# A nanobody against a UPF0033 domain

The target is a bacterial UPF0033 domain-containing protein.

Target sequence: MAEIEIQATAVLDARGLLCPMPIVKIAKAMKGLEPGDVLRVLATDRGSIADVPAWAGSTGNVLLDWHQEGDALVFLLRKGGEG

Starting nanobody: DVQLVESGGGLVQPGGSLRLSCAASGFTASIYTMGWFRQAPGKEREFIGAISSTLGSVYYAVSEKGRFTISRDNSKNTLYLQMNSLRPEDTAVYYCAANPDDIVAFRSRGWDYWGQGTLVTVSS

Here is the predicted structure of the unmutated complex.
């Protein structure tokens, strides 16, 4: 059993950043990904719980899952296909 | 100019250990995301692990969990890969990579700078 398991195409560490910086960094990271790629995002700003799903919906991306690991929030986002 | 120079490769017997070094110049290693890849003959470059720039957190490929350790010595501007319990299938050219953002890409495509590589051969 792995304690840390990498299931994404990339990971973005946005811990310690406050709104809107996690969203800004997610958007920048997505520009470097291909449709279908999965980005794992780490954040600590509690506003991300609302902001990340809203951003995904408004930009045609998919929030696959989120959960908390210790003090960090972990989001799994799939890049949508429409450019 | 950004440069990465790997060293420490060589021939080692199965079960042995090696520590690889990646000397960085032209940038401060602690503010870049840095990582290790390897490429066995006939295969694509494979992600091993990386240190993120934001918190210095280390991320490993699942397949390498527990045998490899990544560390950084900021006073020497150097990234390390400690490899233990080496097996013949670990034989590869090992590459250091870096980029200036927070993203740890698990594919080689996502990295801006690369070293020349250092060969590790694990064989009796």
């Amino acid at each position: 059993m792995a304690e840390i398991e990498i299931q994404a195409t990339a990971v973005l560490d946005a811990r310690g950043l406050l709104c809107p910086m996690p969203i800004v960094k997610i958007a920048k990271a997505m520009k470097g990904l291909e449709p279908g790629d999965v980005l794992r995002v780490l954040a600590t700003d509690r506003g991300s719980i609302a902001d990340v799903p809203a951003w995904a919906g408004s930009t045609g991306n998919v929030l696959l899952d989120w959960h908390q690991e210790g003090d960090a929030l972990v989001f799994l986002l799939r890049k949508g296909g429409e450019g | 100019d950004v440069q990465l120079v790997e060293s420490g490769g060589g021939l080692v017997q199965p079960g042995g250990s090696l520590r690889l070094s990646c000397a960085a110049s032209g940038f401060t290693a602690s503010i870049y995301t840095m990582g290790w890849f390897r490429q066995a003959p006939g295969k694509e470059r494979e992600f091993i692990g990386a240190i993120s720039s934001t918190l210095g957190s280390v991320y490993y490929a699942v397949s390498e969990k527990g045998r490899f350790t990544i560390s950084r010595d900021n006073s020497k501007n150097t990234l390390y890969l400690q490899m233990n319990s080496l097996r013949p299938e670990d034989t590869a050219v090992y590459y250091c990579a870096a980029n200036p953002d927070d993203i740890v890409a698990f594919r080689s495509r996502g990295w801006d700078y690369w070293g020349q590589g250092t060969l590790v051969t694990v064989s009796s």

Every structure and change in binding described here is a computed prediction, not a measurement.

## CDR3 along the target's strand and helix

The first candidate changes binder valines 58 and 104 (numbered sequentially) to isoleucine. Val58 has no steady contact, while Val104 packs against target Val11 and pairs with its backbone. The predicted interaction is strengthened, making this the current lead. Both isoleucines behave like the valines, so their contacts don't explain the gain.

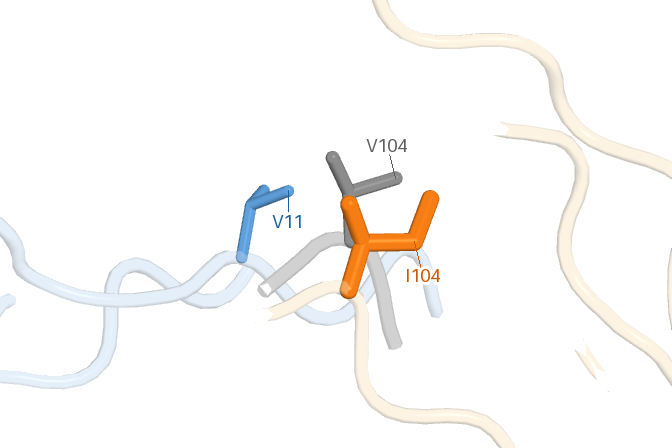
Valine 104 to isoleucine beside target Val11, with the old side chain gray, the new one orange and the target blue. These views use one predicted model apiece and draw its polar contacts as dashes; the discussion ignores those that don't recur across predictions.

Next come isoleucine 103 to leucine, alanine 105 to serine and phenylalanine 106 to arginine. Ile103 rests on target Ala10, Ala29, Leu33 and Leu39, Ala105 grazes target Thr9 and Ala10, and Phe106 lies along target residues 8 to 11. With these replacements, predicted binding improves greatly, and all are kept. The pose shifts: Leu103 meets target Leu12 and Ala29, Arg106 retains a backbone bond to target Thr9, and binder Asp101 forms salt bridges with target Lys25 and Lys28. That charge pairing may help, though no single replacement can be credited.

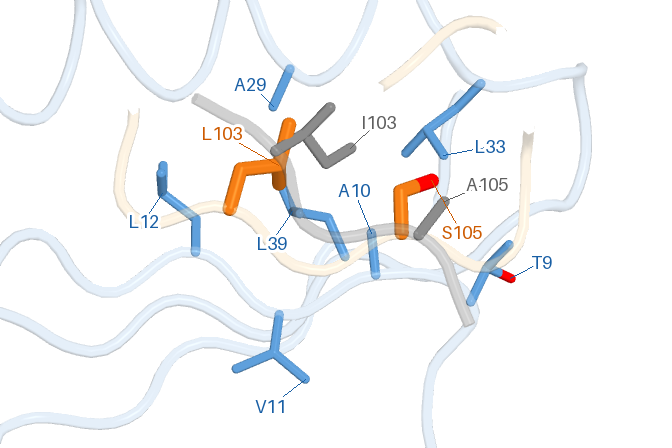
Isoleucine 103 to leucine and alanine 105 to serine, near target Ala10, Leu12 and Ala29.

Aspartate 112, which brushes target Lys28, goes to tyrosine. The predicted change in binding is a large decrease. Tyr112 finds no steady partner, and binder Asp101 loses its bridge to target Lys25. Removing negative charge near these lysines is plausibly costly.

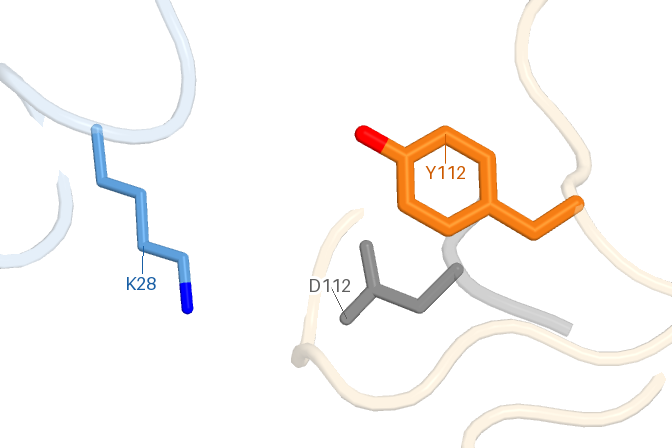
Aspartate 112 to tyrosine, with target Lys28.

## CDR2 and the middle of CDR3

Serine 52, with no steady contact, becomes phenylalanine. Judged against the current lead, the modelled hold is about the same, so serine stays. The ring reaches target Val11 and Asp13 without apparent benefit.

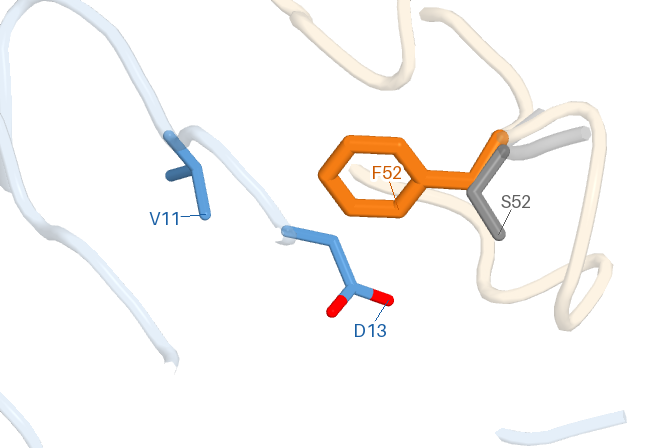
Serine 52 to phenylalanine, with target Val11 and Asp13.

Leucine 103 to lysine comes with serine 105 to threonine. Leu103 sits against target Leu12 and Ala29, and Ser105 skims target Thr9, Ala10 and Leu33. The pair is predicted to fall far short of the current lead. No reliable pose emerges, perhaps because a charge suits this nonpolar patch poorly.

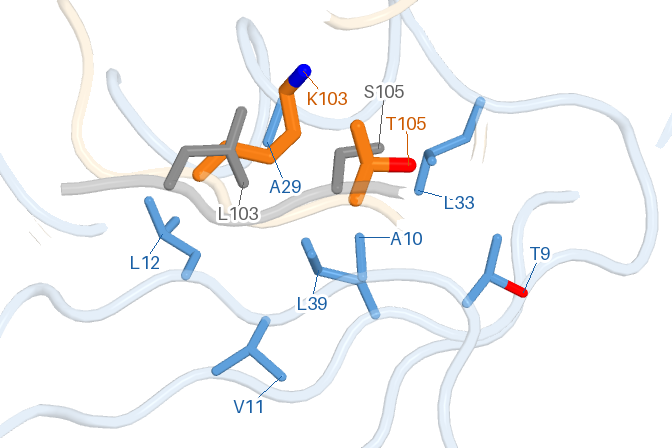
Leucine 103 to lysine and serine 105 to threonine, near target Ala10, Leu12 and Ala29.

Leucine 55, lightly touching target Asp13 and Arg15, goes to tyrosine. In this variant the computed interaction is strengthened, and Tyr55 is carried forward. It packs against target Arg15, probably because an aromatic ring complements arginine's flat end. Binder Asp112 also gains a bridge to target Lys28.

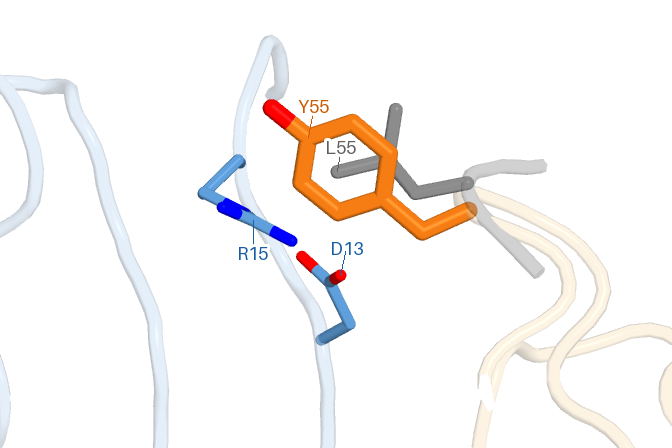
Leucine 55 to tyrosine, with target Asp13 and Arg15.

Aspartate 101 to tyrosine is paired with isoleucine 104 to glutamate. Asp101 bridges target Lys25 and Lys28, and Ile104 bonds to the backbone of target Val11. With both changes, predicted binding weakens sharply. Glu104 keeps the backbone bond, but Tyr101 merely leans on target Lys28. The lost bridges are a likely cause, though the glutamate may contribute.

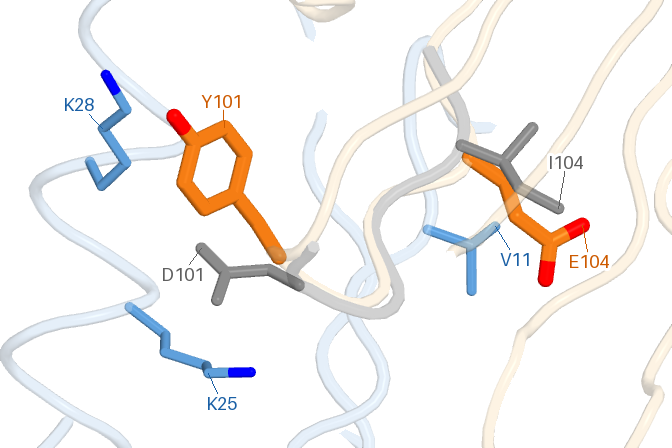
Aspartate 101 to tyrosine and isoleucine 104 to glutamate, with target Val11, Lys25 and Lys28.

## The charged flanks of CDR3

Arginine 107, which lies against target Thr9 and Glu34 and bridges target Asp37, becomes tyrosine. The computed effect is a large drop in binding. Tyr107 packs in the same area and hydrogen-bonds to target Asp37, while binder Asp112 loses its bridge to target Lys28. In this lead, the cost may come from lost charge or a disturbed loop.

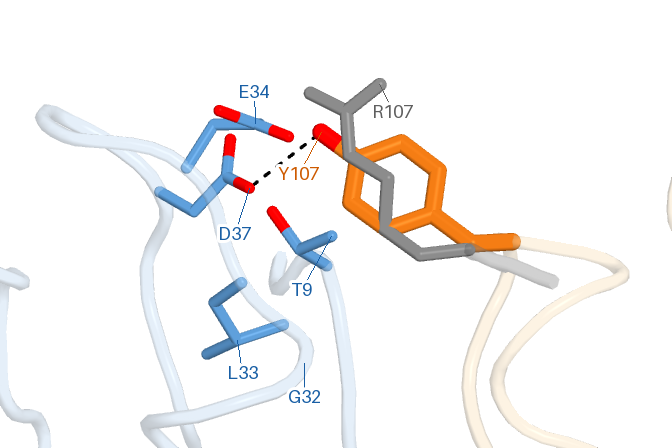
Arginine 107 to tyrosine, with target Thr9, Glu34 and Asp37.

Another candidate combines arginine 107 to tyrosine with leucine 103 to isoleucine, at the contact with target Leu12 and Ala29. Against the current lead, its predicted hold is far looser. Ile103 keeps only Ala29, the pose shifts, and binder Asp101 parts from target Lys25. Since Tyr107 alone fares poorly, isoleucine's share is unclear.

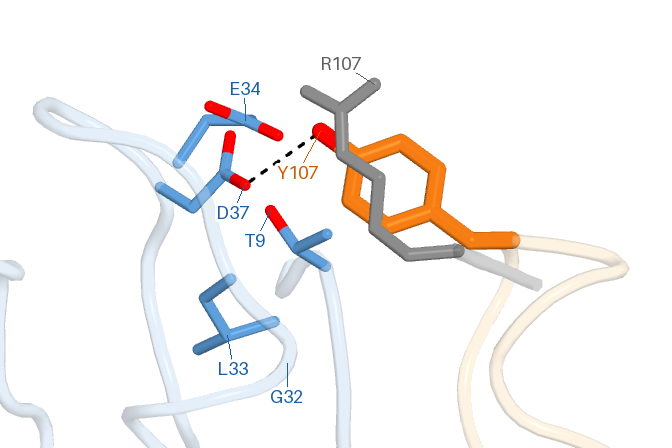
Arginine 107 to tyrosine in this double variant, near target Thr9 and Asp37.

The same two replacements are then joined by tyrosine 32 to lysine, at a CDR1 position with no steady contact. This set is predicted to underperform the current lead badly. Lys32 finds no partner either, and Ile103 and Tyr107 repeat their previous contacts, so the same drawbacks probably apply.

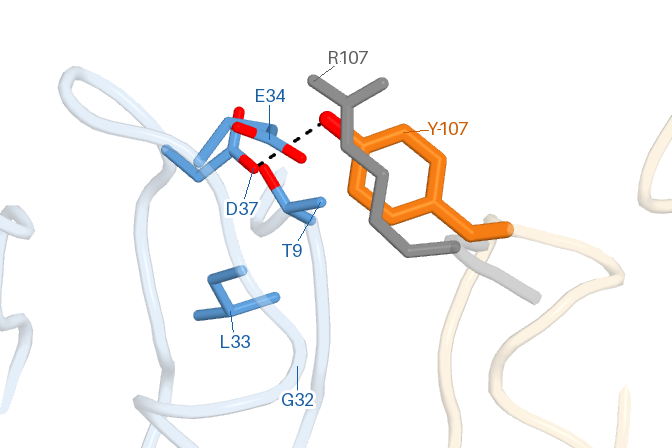
Arginine 107 to tyrosine in this triple variant, near target Thr9 and Asp37.

Aspartate 101, the partner of target Lys25 and Lys28, goes to glutamate. In this variant the modelled interaction is weakened. Both bridges survive, but packing moves from target Lys25 to Lys28, which loses its bridge to binder Asp112. Length seems to matter as well as charge.

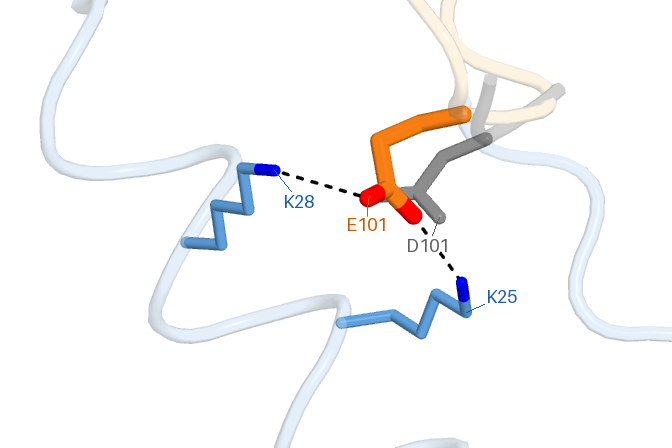
Aspartate 101 to glutamate, with target Lys25 and Lys28.

Threonine 33 to alanine accompanies arginine 107 to glycine. Thr33 has no steady contact, whereas Arg107 engages target Thr9, Glu34 and Asp37. With this pair, predicted binding weakens greatly. Neither new residue holds the target. Glycine may loosen the loop, though Ala33 could also matter.

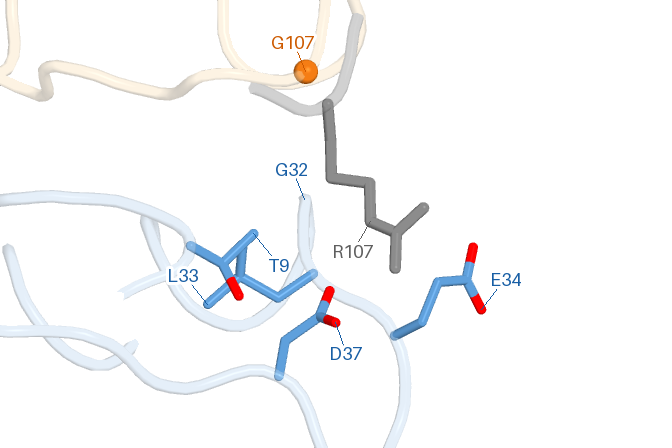
Arginine 107 to glycine, with target Thr9, Glu34 and Asp37.

Arginine 106, which bonds to the backbones of target Ile4 and Thr9, goes to lysine alongside arginine 107 to tyrosine. The expected change in binding is a decrease. Lys106 keeps target Thr9 and trades Ile4 for Ala8, while Tyr107 again hydrogen-bonds to target Asp37. The loss is milder than with Tyr107 alone, so lysine may partly compensate.

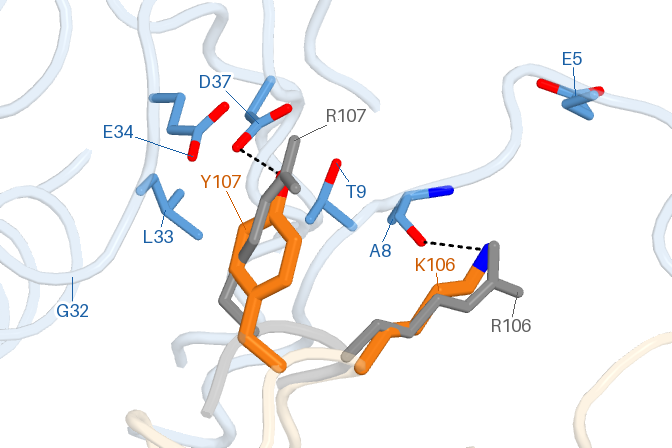
Arginine 106 to lysine and arginine 107 to tyrosine, near target Ala8, Thr9 and Asp37.

Isoleucine 104 to tyrosine and arginine 107 to glutamate alter the partners of target Val11 and Asp37, respectively. Beside the current lead, the computed hold is far looser. No pose is convincing, although repulsion from target Glu34 and Asp37 is a reasonable suspicion.

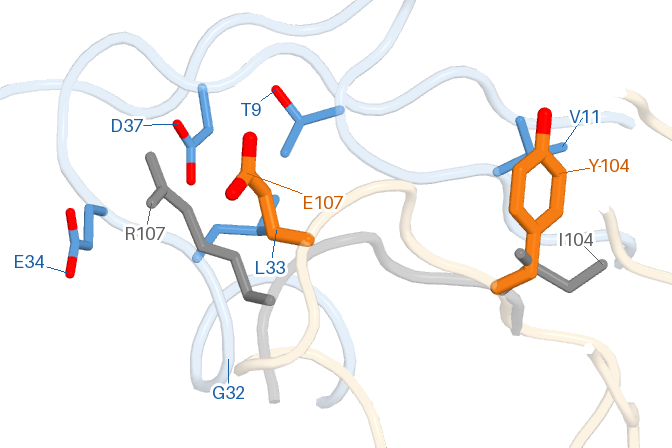
Isoleucine 104 to tyrosine and arginine 107 to glutamate, near target Val11, Glu34 and Asp37.

Leucine 103, on target Leu12 and Ala29, becomes phenylalanine, while arginine 107, bridging target Asp37, becomes leucine. The combination trails the current lead by a wide predicted margin. Phe103 adds target Ala10, but Leu107 keeps only target Thr9 and binder Asp112 loses its bridge. Either replacement could be responsible.

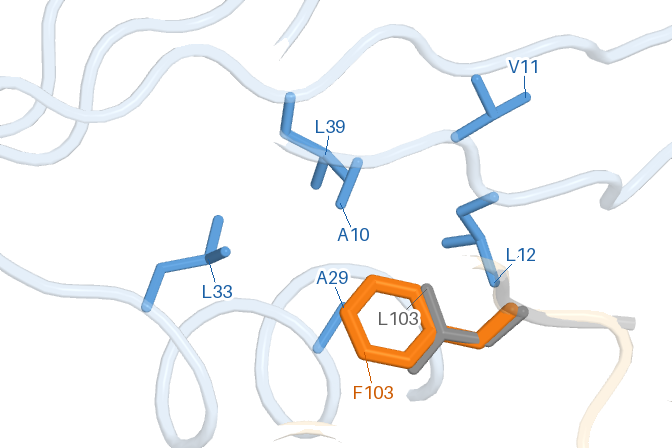
Leucine 103 to phenylalanine, with target Ala10, Leu12 and Ala29.

Serine 105 to aspartate, glycine 110 to glutamate and aspartate 112 to isoleucine arrive together. Ser105 skims the target around Ala10, Gly110 grazes target Gly32, and Asp112 bridges target Lys28. In this variant the predicted interaction is greatly weakened. Asp105 rests on target Ala10, Glu110 and Ile112 have no steady partner, and binder Asp101 loses its bridges. Releasing the target's lysines probably contributes.

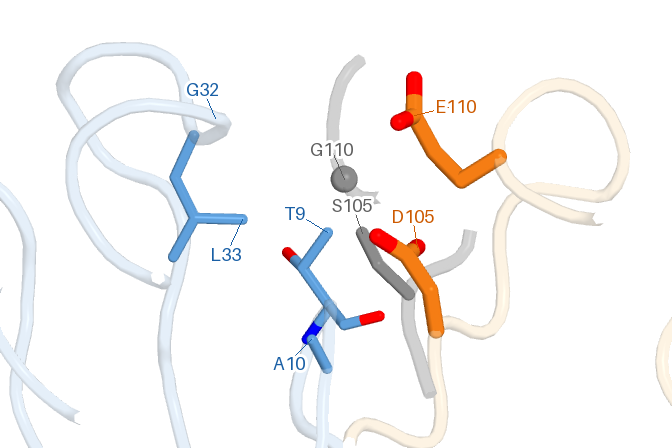
Serine 105 to aspartate and glycine 110 to glutamate, near target Ala10 and Gly32.

## CDR2 and CDR3 around the target's strands

Serine 57 to aspartate comes with isoleucine 104 back to valine. Ser57 has no steady contact, and Ile104 pairs with the backbone of target Val11. With these, predicted binding improves, and both are kept. Val104 preserves the pairing. Asp57 bridges target Arg15, bonds to the backbone of target Ala2 and touches target Ile4, while binder Ile58 engages target residues 1 to 3. This wider interface is the likely reason, though neither replacement is tested alone.

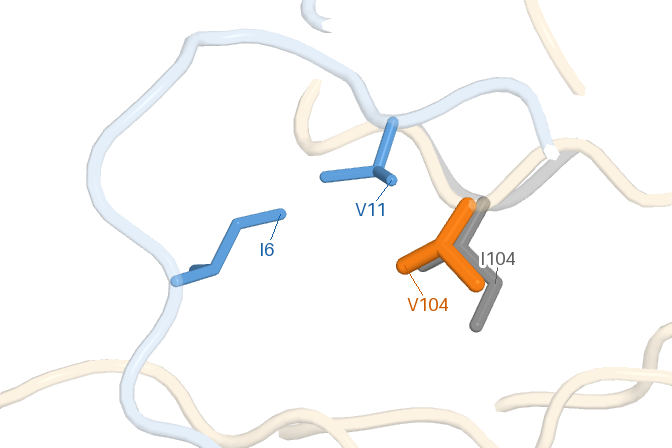
Isoleucine 104 to valine, with target Ile6 and Val11.

Arginine 107, still against target Thr9, Glu34 and Asp37, goes to serine. The computed binding shows essentially no change, and arginine stays. Ser107 only brushes target Thr9 and Gly32, while binder Phe47 gains target Ile6 and binder Arg106 bonds to target Ala8. The salt bridge looks dispensable here, perhaps because serine suits the loop or because CDR2 now bears more load.

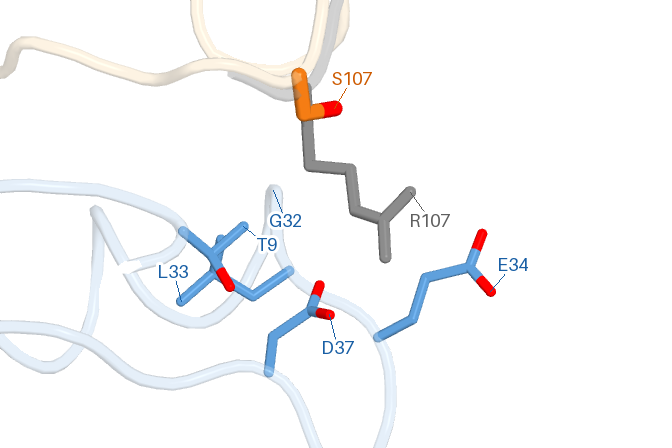
Arginine 107 to serine, with target Thr9, Gly32 and Asp37.

Aspartate 57 to glycine is paired with tyrosine 59 to histidine. Asp57 holds target Ala2, Ile4 and Arg15, and Tyr59 covers target Ile4, Ile6 and Val11. This candidate is predicted to fall far below the current lead. In a shifted pose, Gly57 hardly reaches the target, His59 keeps target Val11 and bonds to target Asp13, and binder Ile58 releases target residues 1 to 3. Losing that N-terminal segment probably explains the drop.

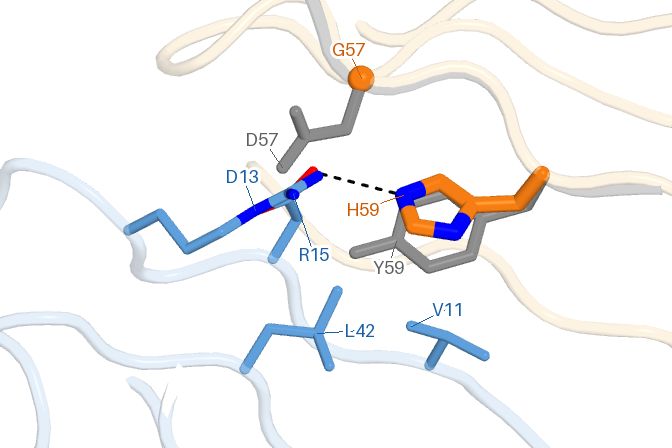
Aspartate 57 to glycine and tyrosine 59 to histidine, with the old binder laid onto the new pose near target Val11, Asp13 and Arg15.

## The interface as a whole

The best design is the lead that gains Asp57 and regains Val104. It also carries Tyr55, Ile58, Leu103, Ser105 and Arg106, and is predicted to bind far better than the start, through a confidently modelled interface.

Final sequence: DVQLVESGGGLVQPGGSLRLSCAASGFTASIYTMGWFRQAPGKEREFIGAISSTYGDIYYAVSEKGRFTISRDNSKNTLYLQMNSLRPEDTAVYYCAANPDDLVSRRSRGWDYWGQGTLVTVSS

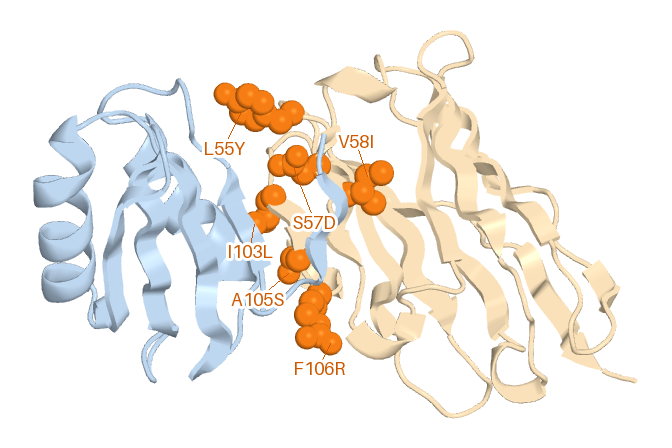
The final complex, with the target pale blue, the binder pale orange and side chains that differ from the start as orange spheres.

The predictions favor backbone pairing along the target's N-terminal stretch: binder Ile58 and Tyr60 with target Ala2, Ile4 and Ile6, and binder Asp102, Val104 and Arg106 with target Asp13, Val11 and Thr9. In CDR2 they favor an aromatic ring at 55 and an acid at 57 beside target Arg15, with tyrosine at 59 over the nonpolar residues. In CDR3 they favor a short acid at 101 for target Lys25 and Lys28, leucine at 103 for target Leu12 and Ala29, valine or isoleucine at 104, and aspartate at 112. Binder Arg107 and Arg109 complement target Asp37 and Glu34, although serine serves about as well at 107 in the final design.

The predictions argue against lengthening the acid at 101 or placing tyrosine at 107 or 112. Less certainly, since these come only in combinations, they also disfavor lysine at 103, glutamate at 104 or 107, and glycine at 57 or 107.